The target is a serine hydrolase from Streptomyces.

Target sequence: MQHGEGAFVAHTGTDVYGPGKVLGVDGESRRVRFVYFVATIAARDLRPASASEEVWVRARLRERAQRYGGQW

Starting minibinder: MSEKQRLAEAAARAIIEILGAMHKLDPKIKLDVKIEKEPGKIRLRITARSGGRRRVYIVDVWVNSDGRIKYRQKGEPSSLIEAVLRRLQQ

Backbone model:
């Protein structure tokens, strides 16, 4: 199964979203936590995040959780 | 850049601009978007939750016959979204 819960991903068709973290699987779609929003994206439109992308988004999500509470 | 790629990029930029504007007004707003692809059209279904209230906005993005990217709100309108879309057009 591609991009299971907890995986770090990015969109294959554009870099505008930045990287995100998979929150859940919904059939052929994935709920992905980006820094400011959650999006439901087809799994085929996602790729694994690079190591540097993963480090970056982990830091941003940690910062938001600390600032606004942990449910992002 | 292909028409399909231009459409995907336009939809992504609309998401970032709309959700960014909403987040700027209410940093605790919870934003969820569902991206629904159809031939020649992308529908953005935006769910915004704040203060126990839930609102759903729909934005269609497509390529017009003249080759330009077009945007239109469907269902419940938002003046904030309308302002963003007006800026993105052209």
């Amino acid at each position: 199964m591609q991009h299971g819960e907890g995986a770090f991903v990015a969109h294959t068709g554009t870099d505008v979203y930045g990287p995100g973290k998979v929150l859940g699987v919904d059939g052929e779609s994935r709920r992905v936590r980006f820094v400011y929003f959650v999006a439901t994206i087809a799994a085929r439109d996602l790729r694994p995040a690079s190591a540097s992308e993963e480090v970056w988004v982990r830091a941003r999500l940690r910062e938001r959780a600390q600032r606004y509470g942990g449910q992002w | 850049m292909s028409e399909k790629q231009r459409l995907a990029e336009a939809a992504a930029r609309a998401i970032i601009e709309i959700l960014g504007a909403m987040h700027k007004l209410d940093p605790k707003i919870k934003l969820d978007v569902k991206i629904e692809k159809e031939p020649g059209k992308i529908r953005l279904r935006i769910t915004a939750r704040s203060g126990g209230r839930r609102r759903v906005y729909i934005v269609d993005v497509w390529v017009n016959s003249d080759g330009r990217i077009k945007y239109r709100q469907k269902g419940e309108p938002s003046s904030l979204i309308e302002a963003v879309l007006r800026r993105l057009q052209q």

All structures and binding effects here come from computation, not measurement.

Trial 1 changes the binder's arginine 13 to serine, lysine 37 to alanine and arginine 53 to lysine. Against the incumbent (the best design so far, here the start), it is predicted to lose on binding. Ser13 only grazes target Val16, where Arg13 packed, and Ala37 gives up the salt bridge to target Asp45. Position 53 makes no steady target contact either way, so the first two substitutions are the likelier culprits.

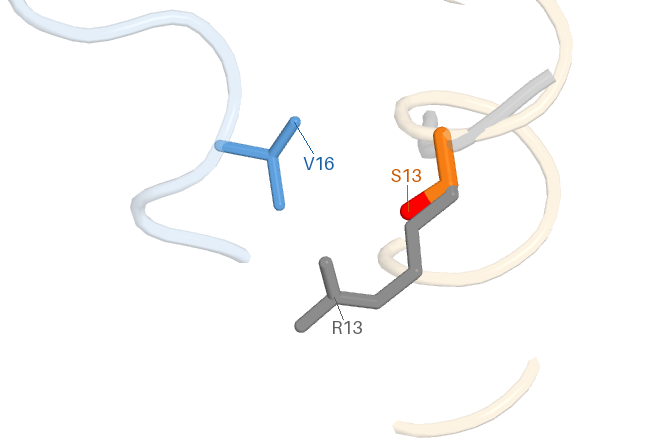
Arginine 13 to serine beside target Val16, with the old side chain gray, the new one orange and target residues blue. Each close-up shows one of several predicted models, with close polar atoms joined by dashes; the description keeps to bonds found in a majority of the models.

Trial 2, arginine 13 to valine with isoleucine 35 to glutamate, is predicted to bind far less tightly than the incumbent. Val13 still rests on target Val16. Glu35 replaces a glancing contact with hydrogen bonds to target His11, Tyr17 and the Thr40 backbone, but brings its negative charge close to target Asp45. That repulsion may outweigh the new bonds.

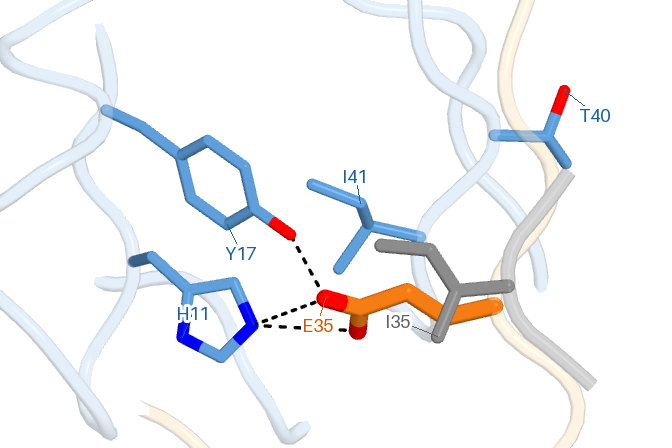
Isoleucine 35 to glutamate among target His11, Tyr17, Thr40 and Ile41.

Trial 3 tries alanine 12 to leucine and isoleucine 15 to leucine, and the computed verdict is a large loss. In the incumbent's first helix, Ala12 sits against target Val16 and Tyr17, and Ile15 against target Tyr17 and Phe37. The variant cannot be placed reliably, so its contacts are unknown. One possibility is that leucine overfills the space around alanine's methyl group.

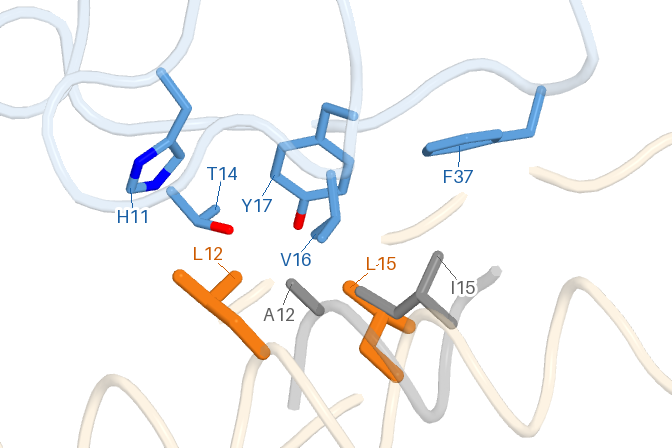
Alanine 12 to leucine and isoleucine 15 to leucine, near target Val16, Tyr17 and Phe37.

In trial 4, arginine 13 to lysine plus isoleucine 35 to phenylalanine sharply lowers modelled affinity. No dependable bound structure emerges. Lysine keeps the charge and much of the reach of Arg13, so I suspect the ring at 35, where isoleucine only brushed target Tyr17, Thr40 and Ile41.

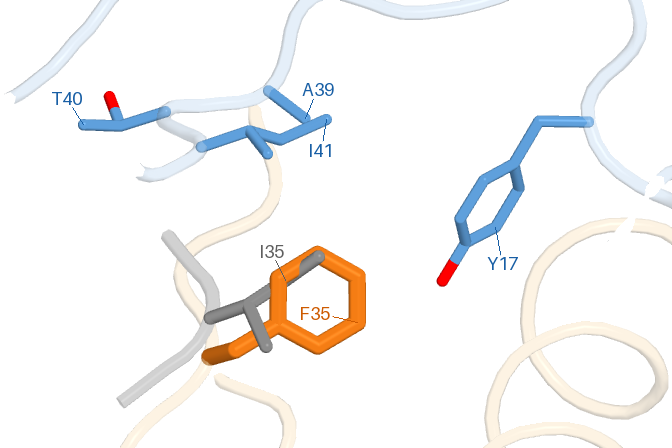
Isoleucine 35 to phenylalanine with target Tyr17, Ala39, Thr40 and Ile41.

Trial 5 combines isoleucine 16 to phenylalanine, leucine 19 to phenylalanine and valine 33 to leucine, and the prediction comes back far worse than for the incumbent. All the original side chains lean on target Phe37, from the binder's first helix and first strand. Enlarging them together could crowd that ring, though the variant's placement is too uncertain to show it.

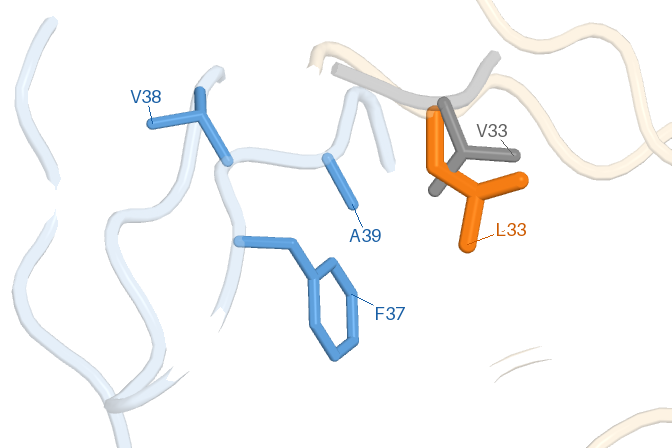
Valine 33 to leucine beside target Phe37, Val38 and Ala39.

With alanine 12 to tryptophan and leucine 31 to phenylalanine in trial 6, binding is expected to be strongly disfavoured. Binder Leu31 had touched target Phe37 and paired its backbone with target Val38. There is no trustworthy model of the new contacts, but tryptophan is a lot to fit where alanine met target Val16 and Tyr17.

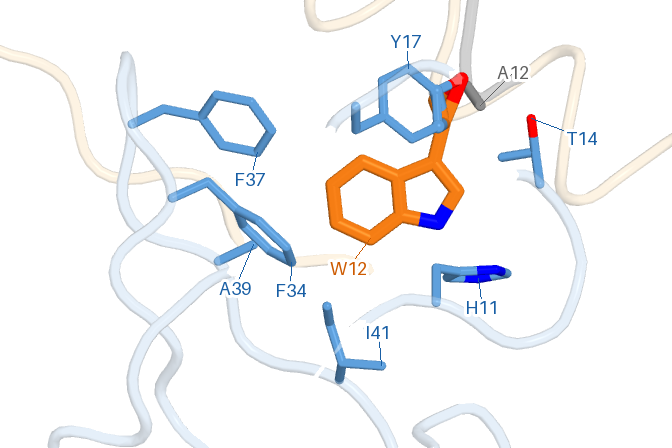
Alanine 12 to tryptophan amid target residues including Thr14, Tyr17 and Phe37.

Trial 7 brings isoleucine 16 to leucine, isoleucine 29 to leucine and lysine 34 to serine, for a predicted tie with the incumbent, which stays. Leu16 keeps contact with target Val16 and Phe37 while letting go of Tyr17. Binder positions 29 and 34 had only skimmed target Trp72 and Thr40, respectively, so they probably have little to lose.

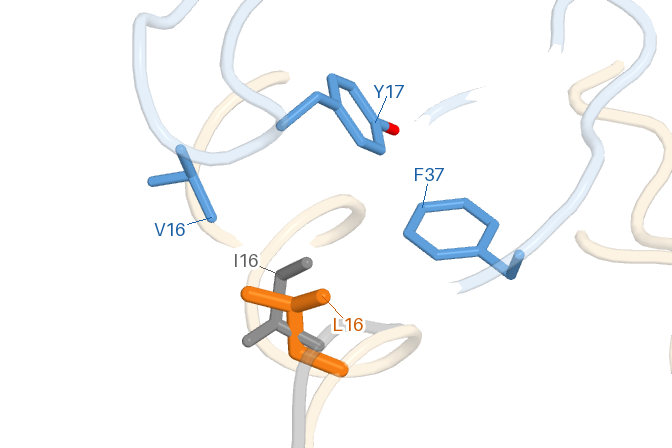
Isoleucine 16 to leucine with target Val16, Tyr17 and Phe37.

The trial 8 variant, valine 33 to arginine with lysine 37 to tyrosine, is computed to bind much more weakly than the incumbent. Its bound arrangement is unresolved. A long, charged arginine seems a poor match for the nonpolar spot Val33 filled against target Phe37 and Ala39, and tyrosine cannot replace lysine's salt bridge to target Asp45.

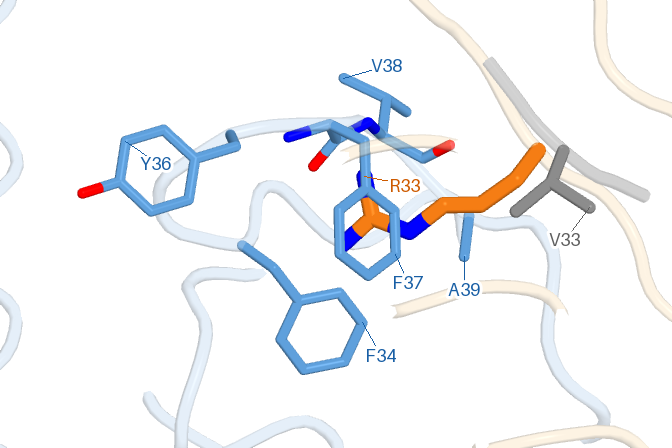
Valine 33 to arginine, overlaid on the incumbent's pose near target Phe37, Val38 and Ala39.

For trial 9, alanine 12 to aspartate and leucine 31 to isoleucine, the predicted verdict is a heavy loss. No reliable complex is available, but aspartate would plausibly bury a charge against target Val16 and Tyr17. Each replacement of binder Ala12 has now gone badly, although always alongside another substitution.

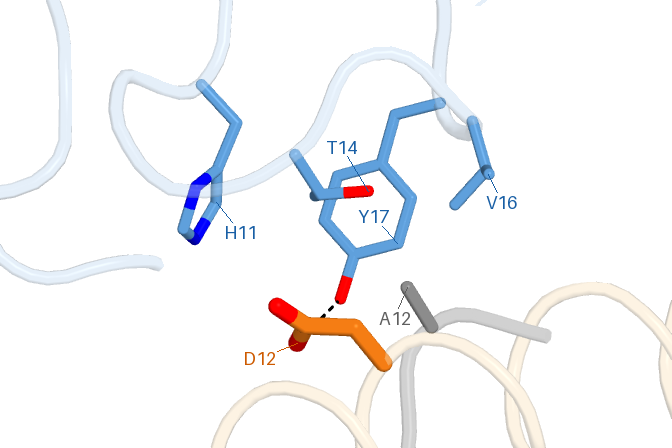
Alanine 12 to aspartate among target His11, Thr14, Val16 and Tyr17.

Trial 10 makes valine 33 to leucine and lysine 34 to alanine, which greatly lowers affinity in the model. Leu33 retains valine's packing against target Phe37 and Ala39 and its backbone hydrogen bonds to target Val38 and Thr40. Ala34 drops a faint touch on target Thr40, and binder Asp32 comes off target Val38. These modest shifts don't explain so large a loss.

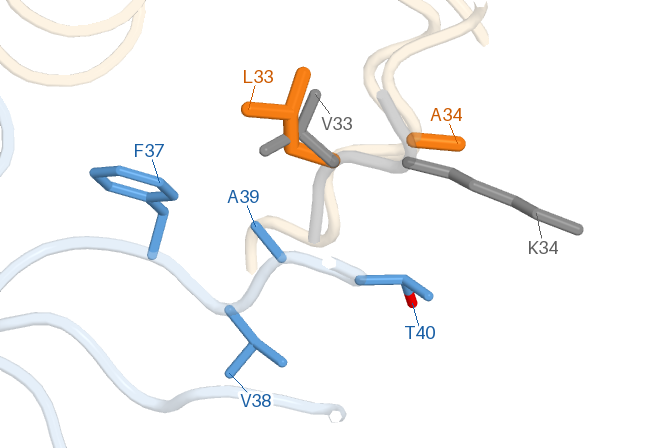
Valine 33 to leucine and lysine 34 to alanine, along target Phe37 through Thr40.

Trial 11, lysine 28 to glycine and valine 33 to tyrosine, comes out far worse than the incumbent in predicted binding. Glycine removes the loop side chain that lay against target Tyr68, and tyrosine may be too bulky where the binder's strand pairs with the target's. Both are inferences, since the variant has no convincing docked position.

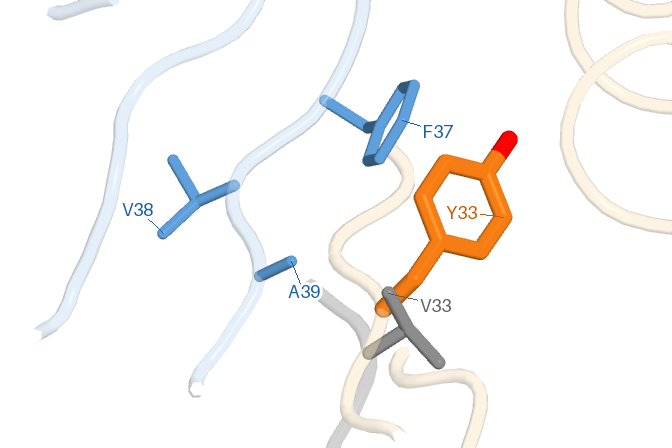
Valine 33 to tyrosine, overlaid on the incumbent's pose beside target Phe37, Val38 and Ala39.

Under trial 12's isoleucine 15 to aspartate and leucine 19 to tryptophan, the interaction is predicted to be heavily disfavoured. Both original residues help cover target Phe37, and Ile15 also meets target Tyr17. The new geometry is uncertain, but a carboxylate would be costly to bury against those rings, and tryptophan may not fit.

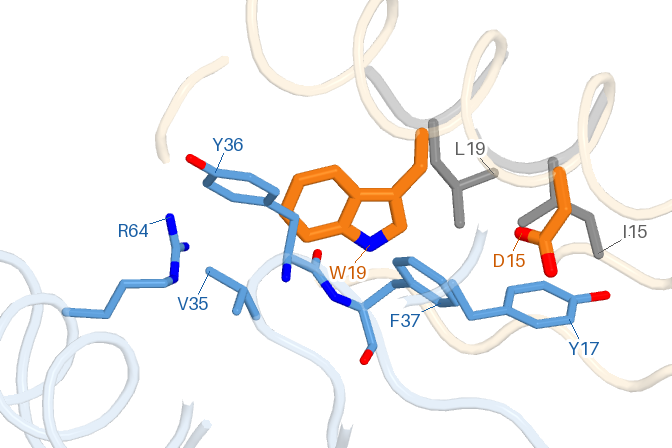
Isoleucine 15 to aspartate and leucine 19 to tryptophan, overlaid on the incumbent's pose near target Tyr17, Tyr36 and Phe37.

Trial 13 pairs glutamate 9 to serine with leucine 31 to phenylalanine. Against the incumbent, it wins by a wide margin on predicted binding, and both substitutions carry forward. Ser9 hydrogen-bonds to target Thr14 as glutamate did, while binder Ala8 settles onto target Gly13 and Thr14, and binder Ile35 onto target Tyr17. Phe31, however, holds none of leucine's contacts steadily, and binder His23 loses target Tyr36 and Arg64. Perhaps the shorter serine lets the helix sit closer to the target loop, but neither substitution is tested alone, and the contacts don't account for the size of the gain.

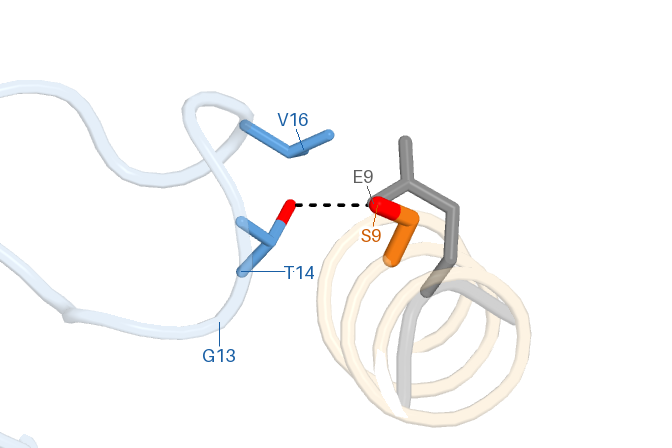
Glutamate 9 to serine beside target Gly13, Thr14 and Val16.

Trial 14 adds isoleucine 15 to leucine, histidine 23 to methionine and leucine 44 to tyrosine. This variant is predicted to bind more tightly and becomes the incumbent. Leu15 stays against target Tyr17 and Phe37. Met23 lies on target Tyr36, where the incumbent's histidine had no lasting contact. Tyr44 reaches from the binder's second strand to pack against and hydrogen-bond with target Tyr17, which leucine did not do. The added contacts plausibly share the credit. Since Leu15 is tolerated here, Leu12 looks the likelier problem in trial 3.

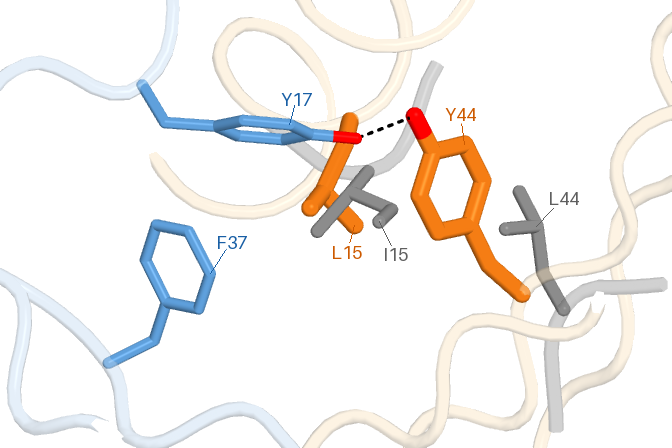
Isoleucine 15 to leucine and leucine 44 to tyrosine, with target Tyr17 and Phe37.

In trial 15, isoleucine 16 to methionine with phenylalanine 31 to valine boosts modelled affinity, and both are kept. Met16 touches target Phe37 as isoleucine did. Phe31, which had regained the backbone hydrogen bond to target Val38, offered no steady packing. Val31 keeps that bond and also nestles against target Phe37, while binder Lys28 picks up target Tyr68. Valine favours strands and may fit better here, though the flexible methionine could contribute too.

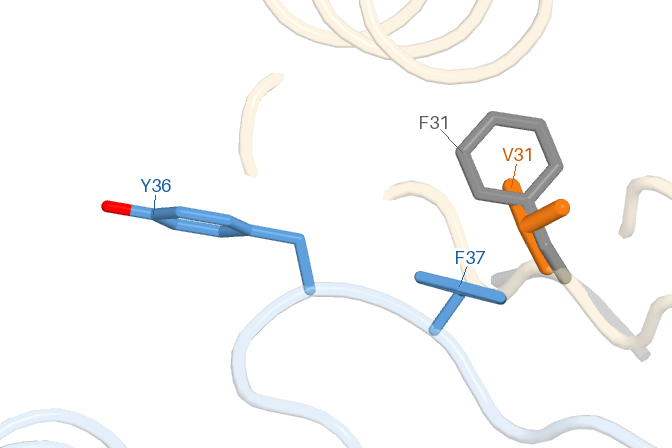
Phenylalanine 31 to valine beside target Tyr36 and Phe37.

Trial 16 tries leucine 15 to glutamate and valine 31 to alanine. Predicted binding is far worse than the incumbent's, so neither is kept. With no credible bound model, the likely reading is that glutamate puts charge against target Tyr17 and Phe37, while alanine trims away valine's packing on the latter.

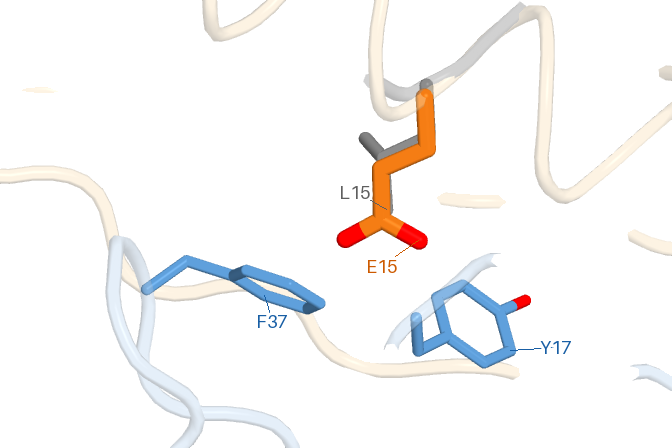
Leucine 15 to glutamate, overlaid on the incumbent's pose with target Tyr17 and Phe37.

The best design overall is the trial 15 variant, predicted to bind far better than the start. It carries Ser9, Leu15, Met16, Met23, Val31 and Tyr44, and its interface is modelled with confidence.

Final sequence: MSEKQRLASAAARALMEILGAMMKLDPKIKVDVKIEKEPGKIRYRITARSGGRRRVYIVDVWVNSDGRIKYRQKGEPSSLIEAVLRRLQQ

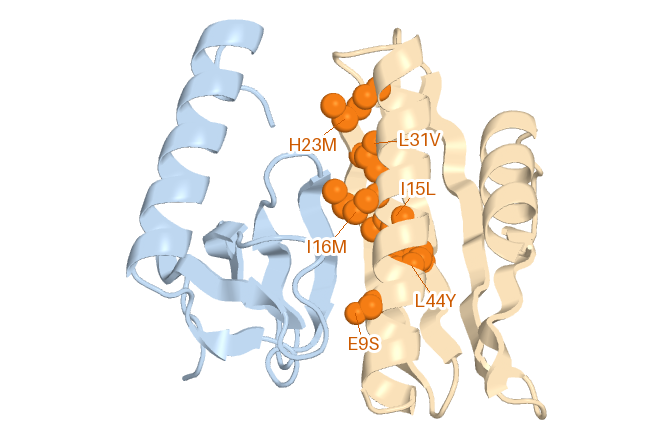
The final complex, with the target pale blue, the binder pale orange and side chains that differ from the start as orange spheres.

The predictions favour a binder that covers target Tyr17 and Phe37 with medium-sized nonpolar side chains: Leu15, Met16 and Leu19 from the helix, and Val31, Val33 and Ile35 from a strand whose backbone pairs with target Val38 and Thr40. They also favour small residues at binder positions 8, 9 and 12, facing the target loop from Gly13 to Tyr17. Around this core, the best design has hydrogen bonds from Ser9 to target Thr14 and Tyr44 to target Tyr17, Met23 against target Tyr36, and salt bridges from Asp32 to target Arg31 and Lys37 to target Asp45.

Because the substitutions came in groups, the warnings are inferences. The predictions argue against anything larger than alanine at binder position 12 or valine at 33, and against acidic side chains at 12, 15 or 35.